Client: The target is a bacterial response regulatory domain-containing protein: MSAPTILVTDDDEAIREVVQMTLEIIAGWSVLTAASGAEAVEVARAHQPDAVLMDMMMPGMNGLEATAALAADETTRHIPVVLLTAKAQVDDAPGVRGVIAKPFAARELPAQMAELLGWPAP

My starting antibody Fv, numbered sequentially along each chain, is: VH: QVQLVQSGAEVKKPGSSVKVSCKASGYTSKYYDYHWVRQAPGQGLEWMGIIVPFLYYAYYNQRFKGRVTITADESTSTAYMELSSLRSEDTAVYYCARNETIGMYLEYWGQGTLVTVSS VL: DIVMTQTPLSLSVTPGQPASISCRSSQSLLDPNGINRLHWYLQKPGQSPQLLIYKVSNRFSGVPDRFSGSGSGTDFTLKISRVEAEDVGVYYCMQSRPPTVTFGQGTKLEIK

A model of the two together, with the target as the first chain:
Amino acid sequence: MSAPTILVTDDDEAIREVVQMTLEIIAGWSVLTAASGAEAVEVARAHQPDAVLMDMMMPGMNGLEATAALAADETTRHIPVVLLTAKAQVDDAPGVRGVIAKPFAARELPAQMAELLGWPAP
Amino acid sequence: QVQLVQSGAEVKKPGSSVKVSCKASGYTSKYYDYHWVRQAPGQGLEWMGIIVPFLYYAYYNQRFKGRVTITADESTSTAYMELSSLRSEDTAVYYCARNETIGMYLEYWGQGTLVTVSS
Amino acid sequence: DIVMTQTPLSLSVTPGQPASISCRSSQSLLDPNGINRLHWYLQKPGQSPQLLIYKVSNRFSGVPDRFSGSGSGTDFTLKISRVEAEDVGVYYCMQSRPPTVTFGQGTKLEIK
């Protein structure tokens, strides 16, 4: 079985790199990255990841707007989205499978994502 | 401005262990990794392993067969490499390296520590 | 294990002339983002290694622009457009696909 592919979206380069390294090293997952909501939509269409980890607060298209765009597109609406946010107040949003709070413990992130996505523990 | 200062040269007998320290200063990132790389006289670079302190993760080159242990003490900004069951073939300069941008491309290097194993 | 093979292993260059060093990997170093995890180091005589180029073509801070890197997948090249006396040393390519790191054998550059 090939490792799942996660699209990690965050406008902060340091957070993107930390999350990518964490998922690759701890879980052995393949990681795609995007620096904006708009790029995340483009990458998801082109590369069809198995899930998206989406930062909430980004300039321009924010995480909820990007998630809505993915949900509206027939080619990406089946891709589950996990939001990464400092806010605990995320109302029901189409396509959002779950939420992970910031600040997060990097070493726990793969297990948290697997639980929310219904995947085997890494 | 990251600087890595390693402990001094050591002379060891076969069968003993050595622990080399690497103290970091001038860093600005809380996310980083350390690597240890050795170089036997006249030879190339050989990667020994990695520690990622914020992940509580270490991974070792299997060629060392469990003889290497890498640790870090974040309160003192110091990484350590311990090599056990020393043999004459372990005579080498041991380098620490630190990467602050997360990508495993060894940005900053220590001055090296010569470990001589003699019978 | 990913094996890294450098050619040539030794290179003698007239000052002011170009130099080229090849590095091949036993497996593709391309990640899903199209980034090749291939880096170049110089170890000058009596010194620690120093990073020259990361992710194929990005010069590290303070590295002169006469150094350039190219390639993709399994084949990579470091070029020095005009070799200077300070460029003497051993050049290493290195792959960093998690969780391992592997160095090439090194290429010794000398001035003739």

Consultant: Every gain, loss or neutral effect I describe is, like the structures, computed rather than measured.

Client: Say we engineer in heavy Y57G and light R37Y. Gain, loss, or no real change in binding?

Consultant: A large predicted loss. In the starting design, heavy Tyr57 rests against target Ile25 and Ile26, and light Arg37 forms a salt bridge with target Glu24. The mutant gives up both the ring and the charge, but it has no reliable pose, so I cannot divide the blame.

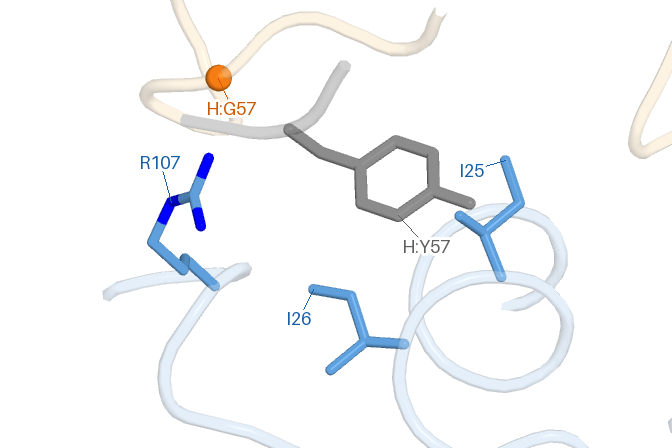
Heavy Y57G near target Ile25, Ile26 and Arg107, with the old side chain gray, the new one orange and target residues blue. Here and below, any dashes link polar atoms that lie close in one sampled model; the text counts only contacts that most of the models share.

Client: Will the target be bound less tightly after heavy Y57E alone?

Consultant: Yes, less tightly, by prediction. Glutamate keeps the contact with target Ile26 but loses Ile25. A charged group is probably a poor substitute for an aromatic ring against these hydrophobic helix residues.

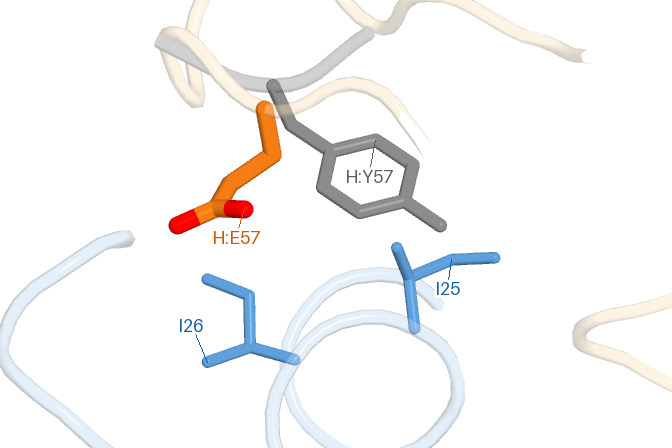
Heavy Y57E beside target Ile25 and Ile26.

Client: Is heavy Y31F with heavy I102R a gain-of-affinity pair?

Consultant: No, it reduces predicted affinity. Either ring at heavy 31 meets target Val18. Heavy Ile102 lies against target Glu17 and Met21, whereas arginine leaves both and hydrogen-bonds to Gln20. That bond may not repay the lost packing, though neither change is isolated.

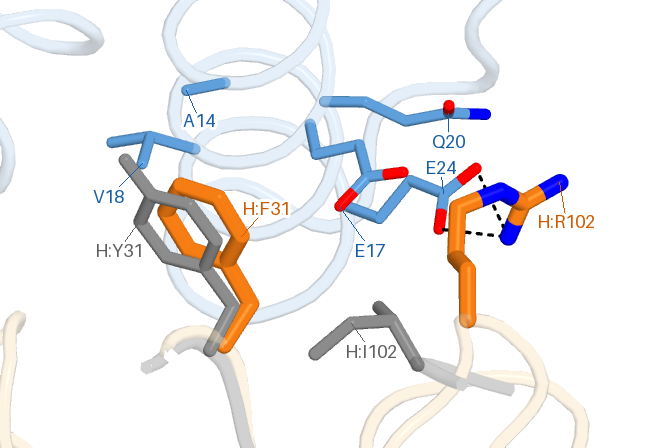
Heavy I102R and Y31F near target Glu17, Val18 and Gln20, with the old binder laid onto the new pose.

Client: Should I expect heavy Y31F with light N33L to boost binding?

Consultant: No, expect a steep decline. Light Asn33 hydrogen-bonds to the backbone of target Val31 and Thr33 and touches Leu32 between them. Leucine's side chain cannot make those bonds to the strand. That is a plausible cause, but the mutant cannot be placed with confidence.

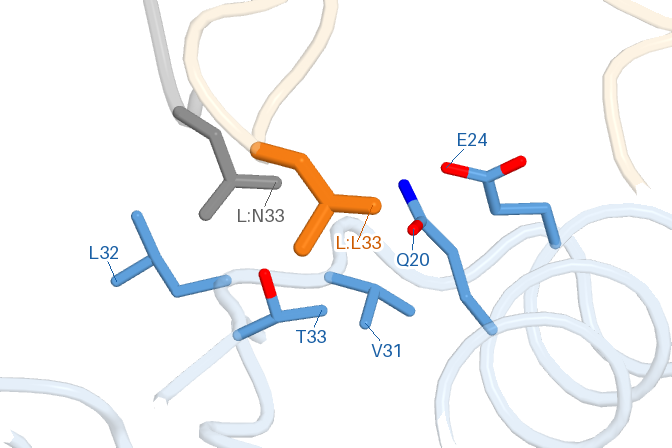
Light N33L, laid onto the earlier design's pose, near target Val31, Leu32 and Thr33.

Client: Say we introduce heavy D33E and light R37S. Gain, loss, or no real change?

Consultant: No real change is predicted. Heavy Asp33 sits against target Met21, which glutamate only grazes, and serine at light 37 gives up the salt bridge to target Glu24. That bridge therefore looks dispensable, at least in this pairing.

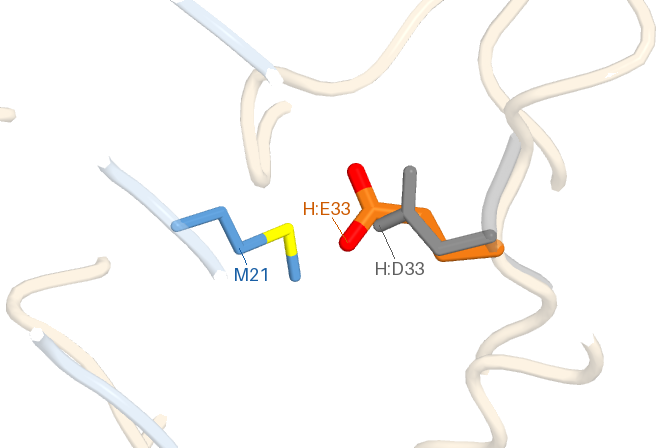
Heavy D33E beside target Met21.

Client: Will light P32D loosen the hold on the target?

Consultant: No, modelled binding is about equally tight. Light Pro32 contacts target Val31 and Leu32, while aspartate just brushes Leu32. The pose shifts: among other rearrangements, light Arg37 loses its salt bridge and light Lys55 gains one with target Glu17. These may cancel out. The starting design remains the running best.

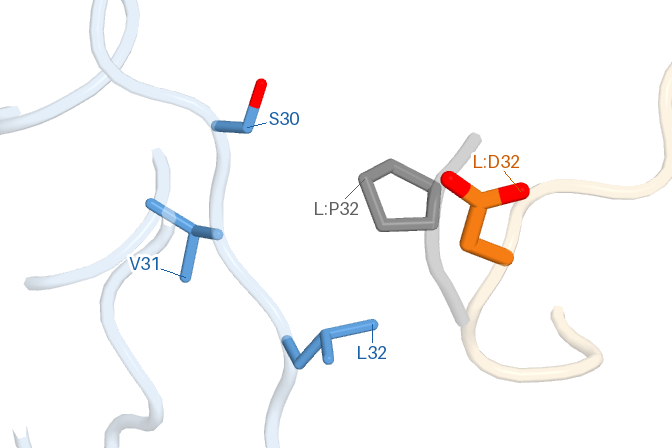
Light P32D beside target Ser30, Val31 and Leu32.

Client: Do heavy G103T and light L30Q raise affinity?

Consultant: Yes, predicted affinity improves, and this mutant becomes the running best. Heavy Gly103 has no lasting target contact, and threonine just reaches target Glu17. Neither residue at light 30 engages the target. Elsewhere, light Pro98 gains target Met21 and heavy Ile102 loses Glu17. These small differences do not clearly explain the gain.

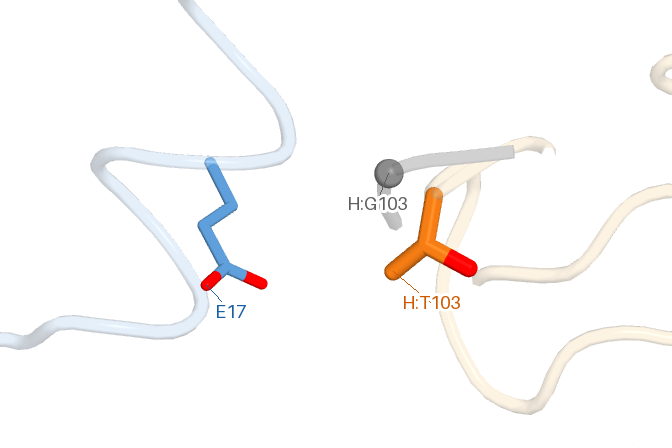
Heavy G103T beside target Glu17.

Client: Building on that, should I expect a boost from heavy I102L?

Consultant: No, expect no change. Isoleucine here touches target Met21, and leucine adds Glu17 and Val18. Other contacts come and go, with heavy Met104 and light Pro98 both losing target Met21. Either hydrophobic shape seems acceptable, and the running best keeps isoleucine.

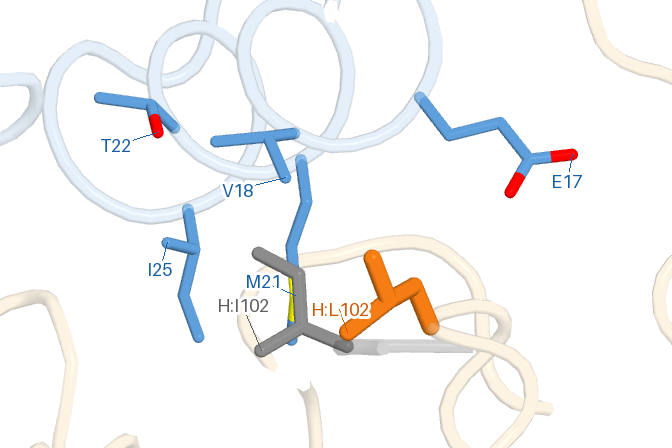
Heavy I102L among target Glu17, Val18, Met21, Thr22 and Ile25.

Client: Suppose we make light R97S. Gain, loss, or neither?

Consultant: A predicted gain, so it joins the running best. Neither arginine nor serine at this CDR-L3 position holds a target contact, leaving the result unexplained by contacts. Removing a bulky, charged side chain might help the loop settle, but that is conjecture.

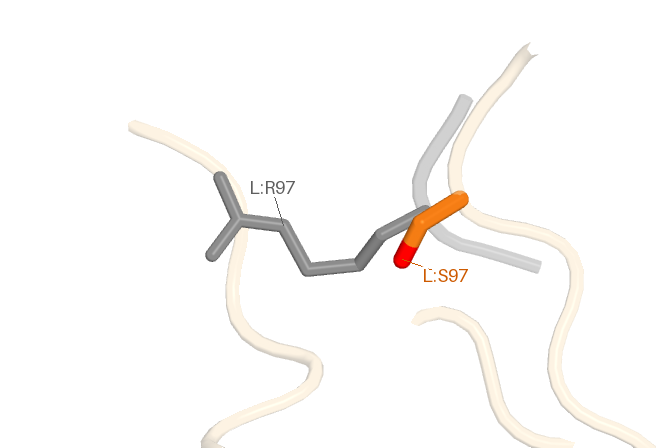
Light R97S, with no target residue close enough to be drawn.

Client: Will the target be bound less tightly after light D31F?

Consultant: Yes, far less tightly, by prediction. In the running best, light Asp31 hydrogen-bonds to target Gln20. Phenylalanine cannot accept that bond and may crowd a polar spot, although there is no dependable pose to show it.

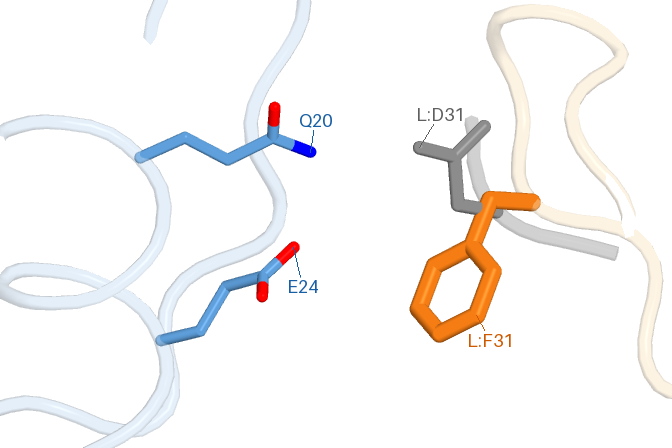
Light D31F, laid onto the earlier design's pose, near target Gln20 and Glu24.

Client: Is heavy I50W with light N33V a gain-of-affinity combination?

Consultant: No, computed affinity drops sharply. Tryptophan reaches target Met21 and Ile25, where heavy Ile50 makes no regular contact. Valine at light 33 still touches target Leu32 but loses both backbone hydrogen bonds, and the bond from light Asp31 to target Gln20 goes too. Added packing apparently cannot replace this polar network, though the tryptophan could itself be disruptive.

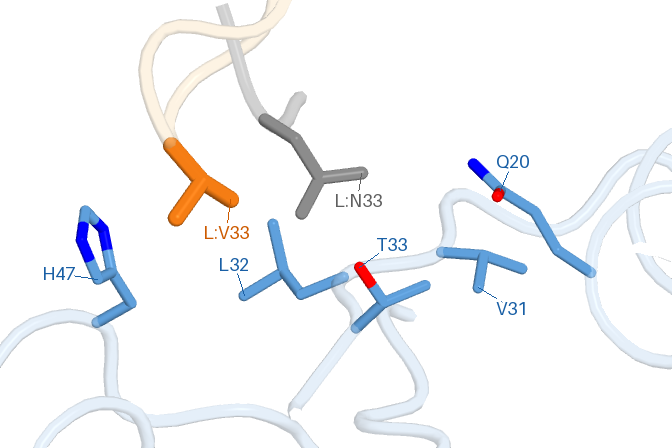
Light N33V near target Gln20, Val31, Leu32 and Thr33.

Client: Should heavy L55Y with light K55E boost binding?

Consultant: No, expect a large decline. Heavy Leu55 nestles among target Thr22, Ala106 and Arg107, and light Lys55 skims target Glu17. Tyrosine may be too big for the first site, and glutamate may be repelled at the second. Without a trustworthy pose, both remain guesses.

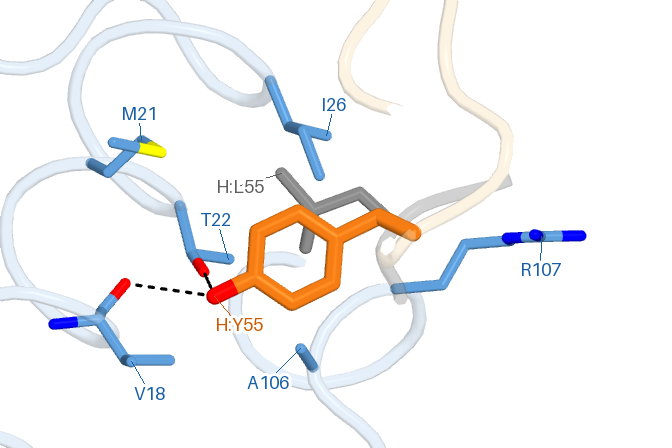
Heavy L55Y among target Thr22, Ile26, Ala106 and Arg107.

Client: Say we put in light P98A. Does binding rise, fall or hold?

Consultant: It is predicted to fall a long way. Light Pro98 leans on target Ile25, while alanine keeps no contact. Heavy Tyr57 also loses target Ile26, light Asp31 loses Gln20, and light Pro32 loses Val31. Such scattered losses suggest that proline's rigid ring helps position the wider interface.

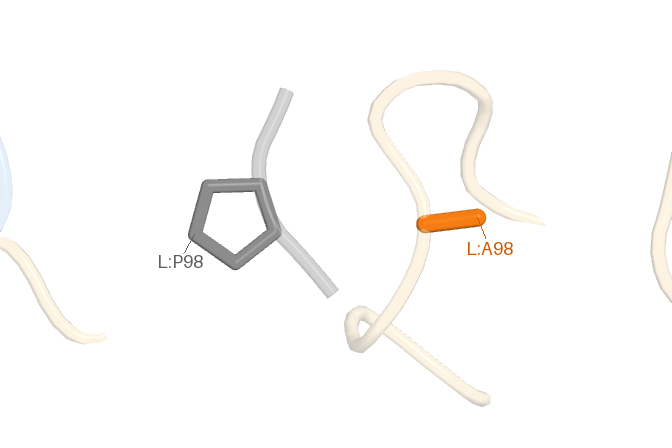
Light P98A, with the old binder laid onto the new pose and no target residue near enough to draw.

Client: Will heavy Y31F with heavy Y56D weaken binding?

Consultant: No, expect it to be about as tight. Phenylalanine preserves the contact with target Val18, so the hydroxyl seems unnecessary. Heavy Tyr56 lies against target Arg107, which aspartate scarcely reaches, though its opposite charge may compensate. Neither change is carried forward.

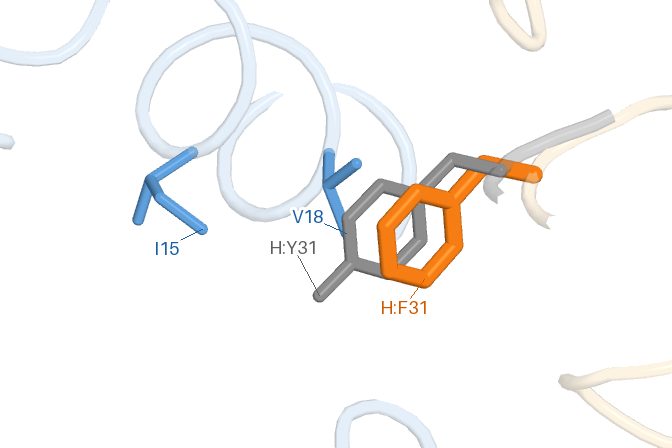
Heavy Y31F beside target Ile15 and Val18.

Client: Are heavy T101L and light V56A together a gain in affinity?

Consultant: Yes, predicted affinity improves, and both enter the running best. Heavy Thr101 has no persistent contact, whereas leucine reaches target Ala14, plausibly extending the hydrophobic cover along the helix. Light 56 stays off the target either way, but I cannot exclude a contribution from it.

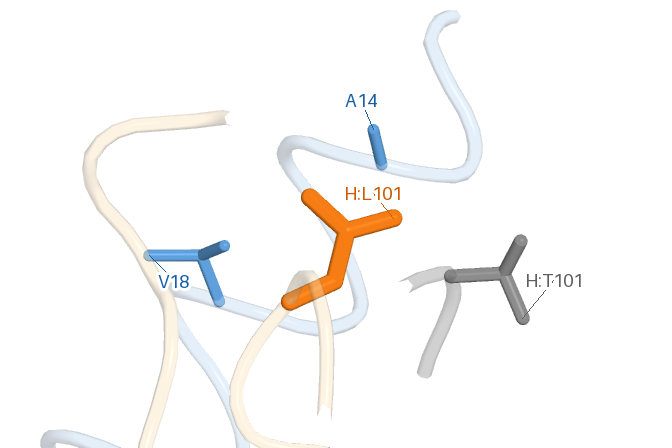
Heavy T101L near target Ala14 and Val18, with the old binder laid onto the new pose.

Client: Should I expect light P98K to boost binding?

Consultant: No, expect a decline. Light Pro98 now touches target Met21 and Ile25, and lysine retains only Ile25. As with alanine, the loop probably misses proline's shape and stiffness.

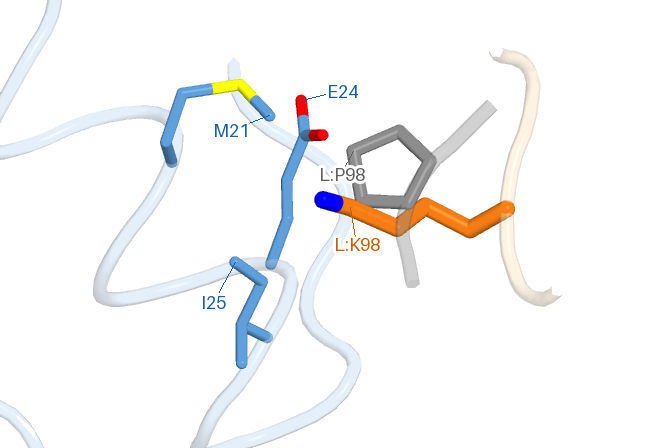
Light P98K beside target Met21, Glu24 and Ile25.

Client: Which design comes out best overall?

Consultant: The one carrying heavy T101L and G103T with light L30Q, V56A and R97S. It is predicted to bind far better than the start, with a confidently modelled interface: VH: QVQLVQSGAEVKKPGSSVKVSCKASGYTSKYYDYHWVRQAPGQGLEWMGIIVPFLYYAYYNQRFKGRVTITADESTSTAYMELSSLRSEDTAVYYCARNELITMYLEYWGQGTLVTVSS VL: DIVMTQTPLSLSVTPGQPASISCRSSQSLQDPNGINRLHWYLQKPGQSPQLLIYKASNRFSGVPDRFSGSGSGTDFTLKISRVEAEDVGVYYCMQSSPPTVTFGQGTKLEIK

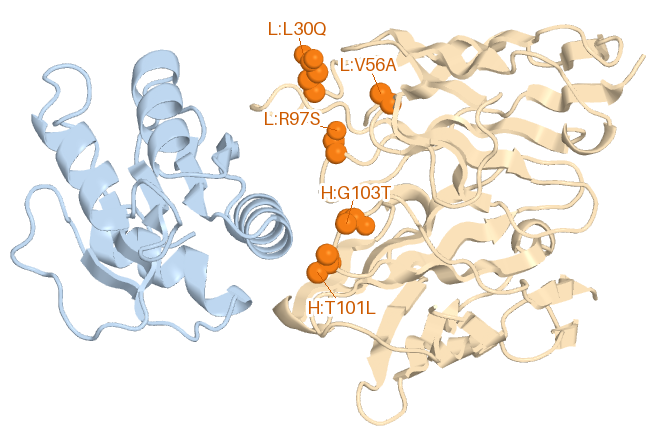
The final complex, with the target pale blue, the binder pale orange and side chains that differ from the start as orange spheres.

Client: What does this target want from a binder?

Consultant: The predictions favor hydrophobic cover over its helices. That means aromatic rings at heavy 31 and 54 for target Val18, heavy Tyr57 for target Ile25 and Ile26, and heavy Leu55 between target Thr22 and Ala106. Around target Met21, they favor isoleucine or leucine at heavy 102, alongside heavy Met104 and light Pro98. Heavy Leu101 extends that cover to target Ala14.

On the polar side, they favor short hydrogen-bonding side chains: light Asn33 for the target's strand backbone and light Asp31 for target Gln20. Serine is preferred to arginine at light 97, while the salt bridge to target Glu24 appears optional.

They argue against glutamate at heavy 57, phenylalanine at light 31 and replacing light Pro98. Hydrophobic residues at light 33, arginine at heavy 102, tyrosine at heavy 55 and glutamate at light 55 also look unfavorable, though that evidence comes only from paired changes.